Interviewer: The target is an HPt domain-containing protein from Brevundimonas: MKPDPLAPLRTKFRERTIDDAQRLRDAAAAGDRGRPDAERIVHGLAGSAGMFGFEDLGDAAGALDRRFAERNPPSREEILALAARIERALGRHS

The starting nanobody, numbered sequentially along its chain: QVQLVESGGGLVQAGGSLRLSCGASGTISDIILEGWYRQASGKQRELVASIASDGATIYADSVKGRFTISRDNAKNTVYLQMNSLKPEDTAVYYCKALGLRDDYWDGYWGQGTQVTVSS

The two are predicted to dock like this:
Amino acid sequence: MKPDPLAPLRTKFRERTIDDAQRLRDAAAAGDRGRPDAERIVHGLAGSAGMFGFEDLGDAAGALDRRFAERNPPSREEILALAARIERALGRHS
Amino acid sequence: QVQLVESGGGLVQAGGSLRLSCGASGTISDIILEGWYRQASGKQRELVASIASDGATIYADSVKGRFTISRDNAKNTVYLQMNSLKPEDTAVYYCKALGLRDDYWDGYWGQGTQVTVSS
């Protein structure tokens, strides 16, 4: 049986993106001080998730990324919703 | 900075072939995954194929067996060979490169090239 040829990159993506869910929650709790970190995370996810087969997640991040680009940043609730979507899409493995 | 430039798009009859090229105008030593997306009129942009720096590839189910992605490292160019084209392949095709820098994903997009497949 042949392994997934992108397995190392996909594993790195999953690990960093699960961590990003918590970082988004932390950024939302920090208010304005967390906005730059939230923006970088959202932008990175918008640019990466689709290349690893998570199109819906990438689209959700892309919508928020456009909000930052339009200088109309997402609300705290919208950032938390993205964090929850990450957790649902990638799931923690135990 | 890196600029991505697509070429090779055009009009072709169903069943035909096209080869898209994506060249980079700058240094992309931190790029680890490259690929092609497409966006048909009125639809969301979707991944078509990607290739990692070590040559590993993945394809969308809709193009498996018909499209082949490849990379010429000497020319710093990524290709998409599209065979057995269908009208539903009609879209603007975008080249994309993805790197990982300072613990953040960082992506670059091309401007797009139109592919039109007539029935």

Designer: All structures here are computed, and every verdict on binding is a prediction from a modeled interface, not a measurement.

Interviewer: What does I58L/L98K/D103S do in the first round?

Designer: It scores far below the starting design, and no reliable binding mode emerges. Originally, Ile58 in CDR2 meets target Leu6, and Leu98 in CDR3 meets target Phe52. A charged lysine may suit that greasy spot poorly, but the three mutations can't be separated.

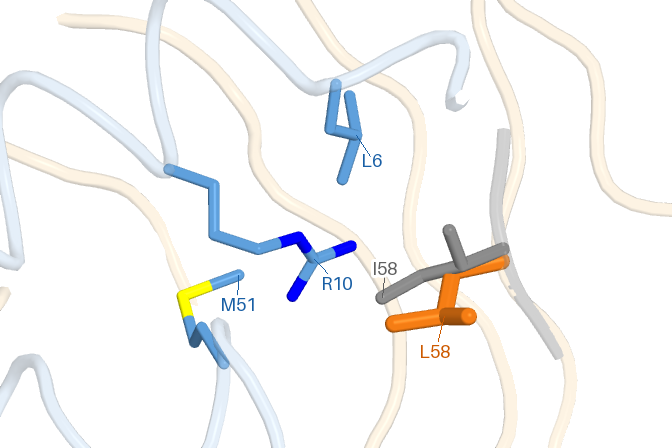
I58L, with the variant laid onto the earlier pose, shows the old side chain in gray, the new in orange, and target Leu6, Arg10 and Met51 in blue. In every panel, a dashed line is a polar contact in that particular model; only those that persist from model to model count as bonds in the text.

Interviewer: And L100F, in CDR3?

Designer: It is predicted to boost binding and becomes the running best. Leucine touches target Lys12, while phenylalanine also reaches Arg16. An aromatic face can lie along such long, positively charged side chains, which plausibly explains the gain.

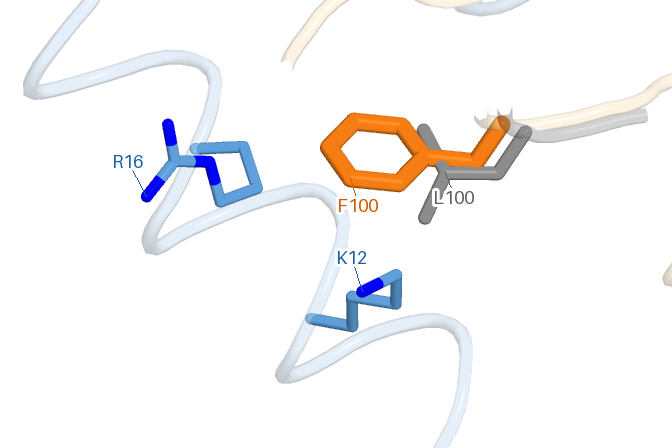
L100F is shown with target Lys12 and Arg16.

Interviewer: What about W105Y, also in CDR3?

Designer: It underperforms the running best in silico. Tryptophan spans target Lys12, Phe13, Gly44, Ser48 and Phe52. Tyrosine adds a hydrogen bond to target Asp20 but loses Lys12 and Phe52, suggesting that broad coverage matters more here than an extra polar link.

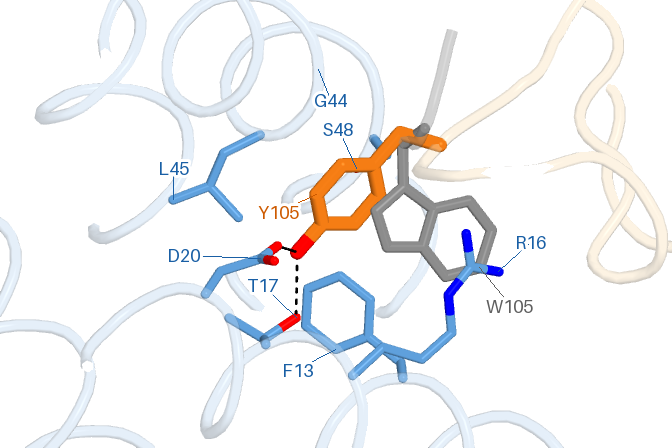
W105Y is shown with target residues including Phe13, Asp20, Gly44 and Ser48.

Interviewer: How does E34R/T57V/Y104L fare?

Designer: It scores below the running best. Binder positions 34 and 57 make little contact before or after. Tyr104 in CDR3 hydrogen-bonds to target Arg23 and Asp37, and leucine gives up those bonds, keeping contact with Arg40 and gaining a backbone bond to Arg16. The missing hydroxyl is a likely contributor.

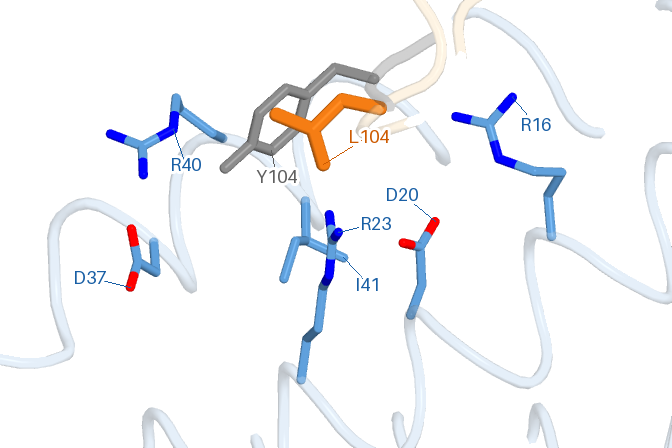
Y104L is shown with target Arg16, Arg23, Asp37 and Arg40.

Interviewer: And A56L, in CDR2?

Designer: That is predicted to be severely damaging, leaving the docking uncertain. Alanine rests against Pro5 in a target loop, where there may be too little room for leucine.

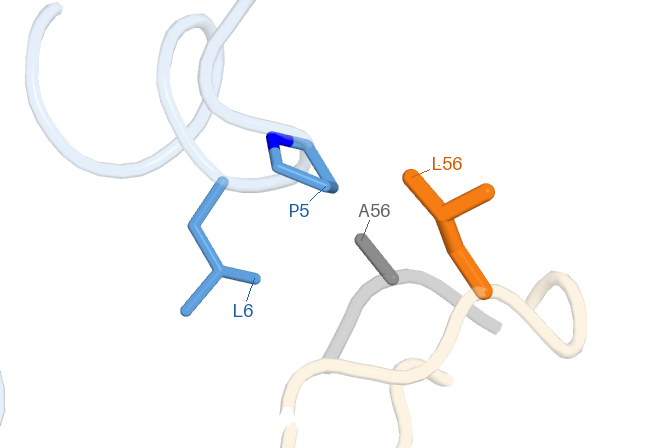
A56L is shown with target Pro5 and Leu6.

Interviewer: What happens with W105K?

Designer: It is predicted to diminish binding sharply, and the nanobody finds no dependable placement. A flexible, charged lysine probably cannot replace tryptophan's flat surface against target Phe13 and Phe52, especially beside the positive Lys12.

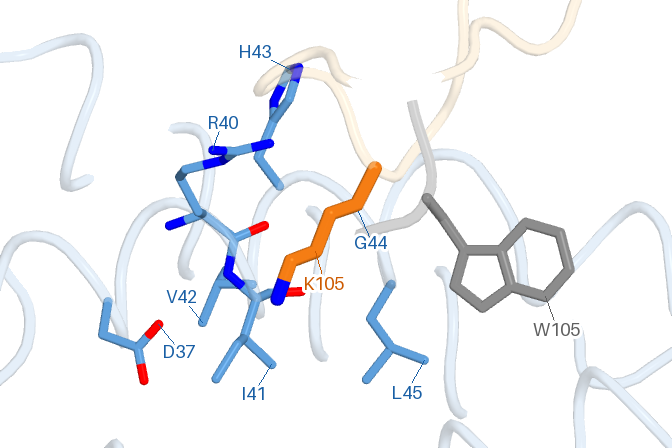
W105K, with the variant laid onto the earlier pose, is shown with target Arg40, Ile41 and Gly44.

Interviewer: How about I32Y/D103E/Y104Q?

Designer: It falls far below the running best, with no trustworthy pose. Ile32 in CDR1 only grazes target Leu9, but Asp103 forms a salt bridge with target Arg16, and Tyr104 bonds to Arg23 and Asp37. Disturbing that polar network could be costly, as could the added bulk at 32.

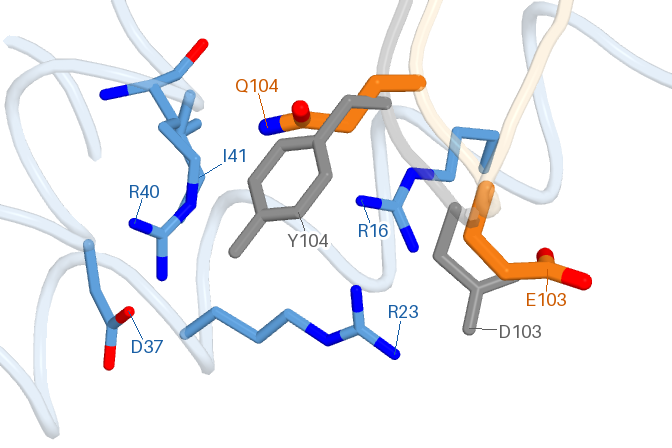
Y104Q and D103E are shown with target Arg16, Arg23, Asp37 and Arg40.

Interviewer: And F100Y/Y104D?

Designer: The pair underperforms badly in silico. Tyr100 keeps target Lys12 but loses Arg16, which now forms a salt bridge with binder Asp104. That apparently fails to repay the loss of Tyr104's contacts with target Arg23, Asp37 and Arg40.

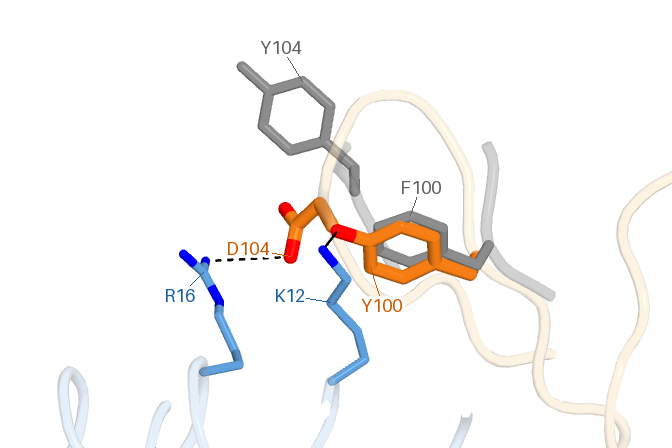
Y104D and F100Y, with the old binder laid onto the new pose, are shown with target Lys12 and Arg16.

Interviewer: What does L33F/I58P/L98V do?

Designer: It scores far below the running best and yields no convincing complex. Binder Leu33 and Leu98 both nestle against target Met51 and Phe52, and Ile58 meets Leu6. The replacements are all nonpolar, so shape may be the problem, or proline may distort the backbone.

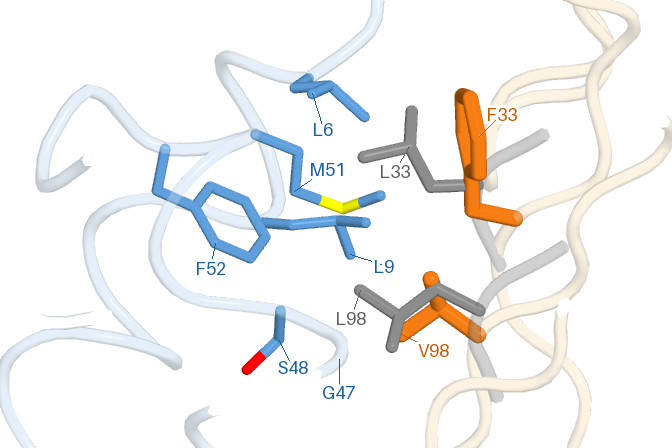
L33F and L98V are shown with target Leu6, Leu9, Met51 and Phe52.

Interviewer: And I32V/G107S?

Designer: This is predicted to be highly advantageous and becomes the running best. Valine settles against target Leu9, which isoleucine only brushed, and binder Leu33 gains that contact too. Ser107 in CDR3 meets target Gly47, where glycine had no lasting contact. Both suggest a closer fit, though neither can claim the credit alone.

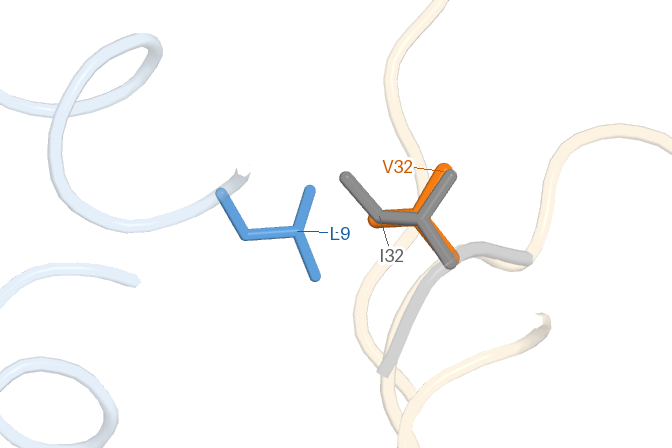
I32V is shown with target Leu9.

Interviewer: What about F100L/R101N/Y104D?

Designer: It is predicted to diminish binding. Leu100 loses target Arg16, and binder position 101 loses a faint touch on Arg40. Asp104 forms salt bridges with target Arg16 and Arg40 but gives up Arg23, Asp37 and Ile41. Matching the charge seems insufficient to replace the rings.

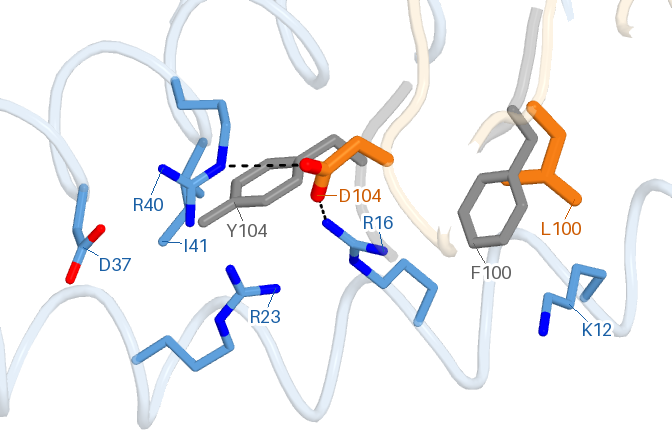
Y104D and F100L are shown with target Lys12, Arg16, Arg23, Asp37 and Arg40.

Interviewer: How does L33S/Y104F/S107Y turn out?

Designer: It scores far below the running best. Ser33 largely abandons the target's patch of Leu6, Leu9, Met51 and Phe52. Phe104 keeps the ring's contacts but cannot hydrogen-bond to target Arg23 or Asp37. Tyr107 gains target His43, Ala46 and a bond to Asp65, yet binder Tyr37, Lys96 and Leu98 all lose hold of Met51.

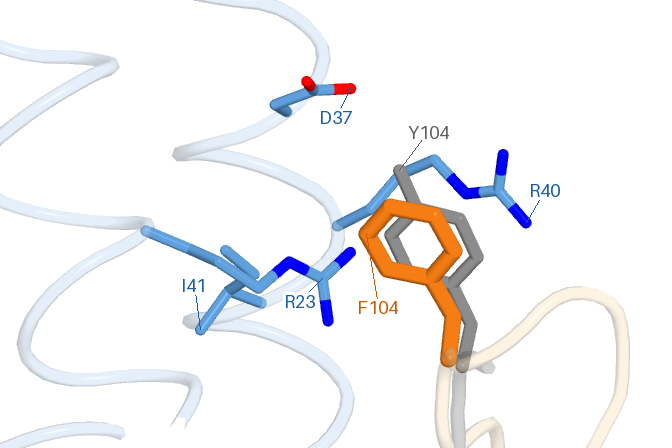
Y104F is shown with target Arg23, Asp37, Arg40 and Ile41.

Interviewer: And E34V/A56G/I58A?

Designer: It outperforms the running best in silico and takes its place. Gly56 and Ala58 ease off target Pro5, with Ala58 still meeting Leu6. Val34, like glutamate, only skims target Met51, while framework Leu47 gains contact there. Less bulk or charge may help the nanobody seat itself, but the contacts don't clearly explain the gain.

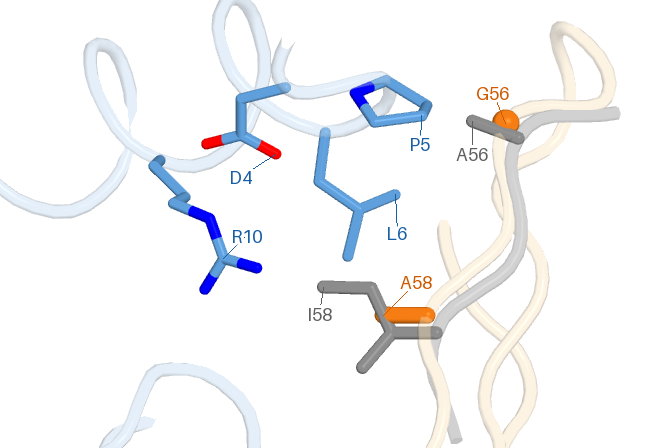
I58A and A56G are shown with target Pro5, Leu6 and Arg10.

Interviewer: What comes of A52I/S107R?

Designer: It is predicted to be very damaging. Ile52 in CDR2 makes firmer contact with target Leu6, but Arg107 only glances off His43 and Gly47. Binder Lys96 loses its hydrogen bond to the Gly47 backbone, and Leu33 loses target Phe52. Either larger side chain could be nudging the surfaces apart.

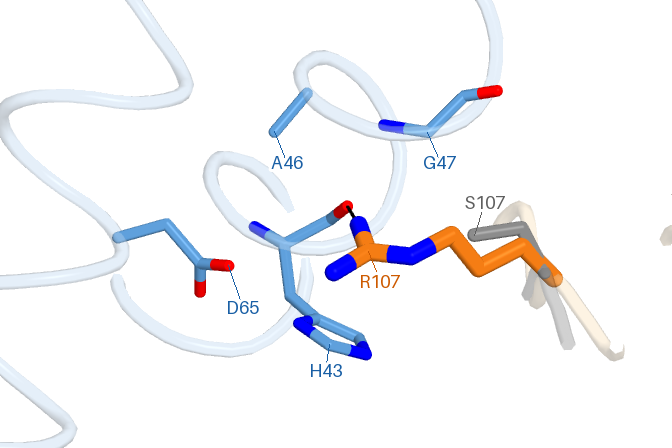
S107R is shown with target His43, Ala46, Gly47 and Asp65.

Interviewer: And G56L/W105L/S107D?

Designer: That underperforms heavily in silico, with no credible docking. It removes tryptophan's broad contact around target Phe13, returns leucine to a position where it scored poorly alone, and puts a charge at the site facing Gly47. Any of these could contribute.

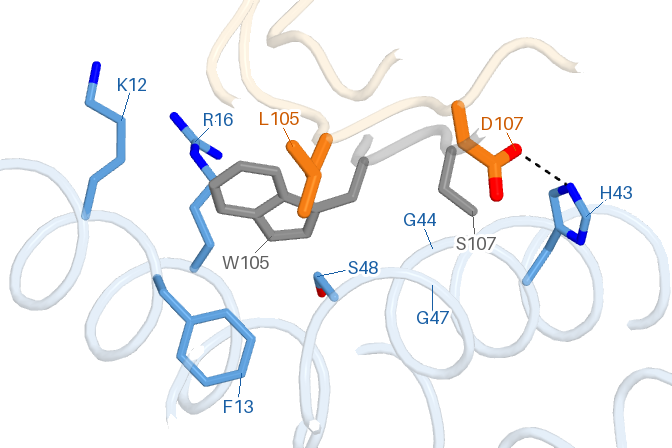
W105L and S107D are shown with target Phe13, Arg16, Gly44, Gly47 and Ser48.

Interviewer: How about F100N/Y104V/S107G?

Designer: It scores below the running best. Asn100 lets go of target Lys12 and Arg16, Val104 retains only Arg40, and Gly107 scarcely reaches Gly47. The smaller residues appear to leave CDR3 with too little grip.

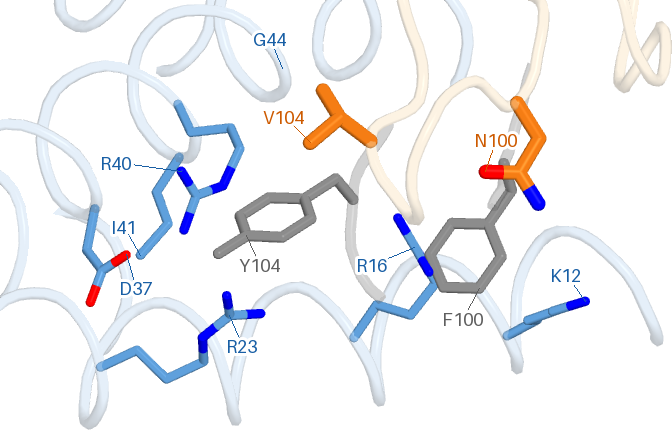
Y104V and F100N are shown with target Lys12, Arg16, Arg23, Asp37 and Arg40.

Interviewer: Which design comes out best overall?

Designer: The one carrying I32V/E34V/A56G/I58A/L100F/G107S, which scores far above the start and has a confidently modeled interface: QVQLVESGGGLVQAGGSLRLSCGASGTISDIVLVGWYRQASGKQRELVASIASDGGTAYADSVKGRFTISRDNAKNTVYLQMNSLKPEDTAVYYCKALGFRDDYWDSYWGQGTQVTVSS

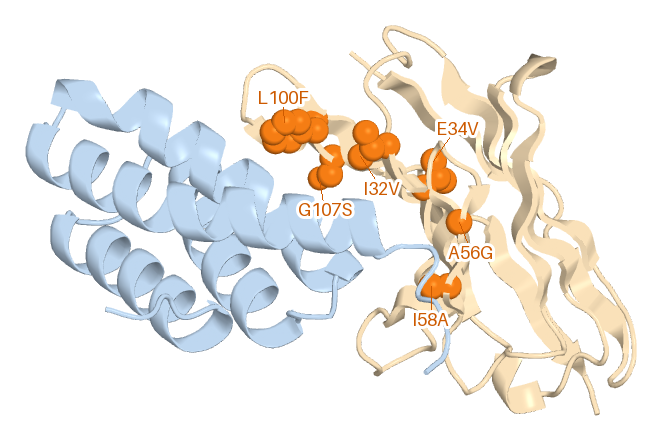
The final complex shows the target in pale blue, the binder in pale orange, and side chains that differ from the start as orange spheres.

Interviewer: So what does this target want from a binder?

Designer: The predictions favor three aromatic residues in CDR3: Phe100 along target Lys12 and Arg16, Trp105 across Phe13, Gly44 and Ser48, and Tyr104 hydrogen-bonding to Arg23 and Asp37. Binder Asp103 and Asp106 complement target Arg16 and Arg40.

They also favor aliphatic side chains on the target's greasy patch, with Val32 at Leu9, and Leu33 and Leu98 at Met51 and Phe52, backed by framework Tyr37 and Leu47. Binder Lys96 bonds to the target's Gly47 backbone, with a small Ser107 alongside, and positions 56 and 58 stay small near target Pro5 and Leu6.

They disfavor bulk at 56, tyrosine or lysine in place of Trp105, and, on the evidence of combined mutations only, replacing Tyr104 or putting large or charged residues at 107. New salt bridges or hydrogen bonds don't appear to compensate for losing a well-fitted ring.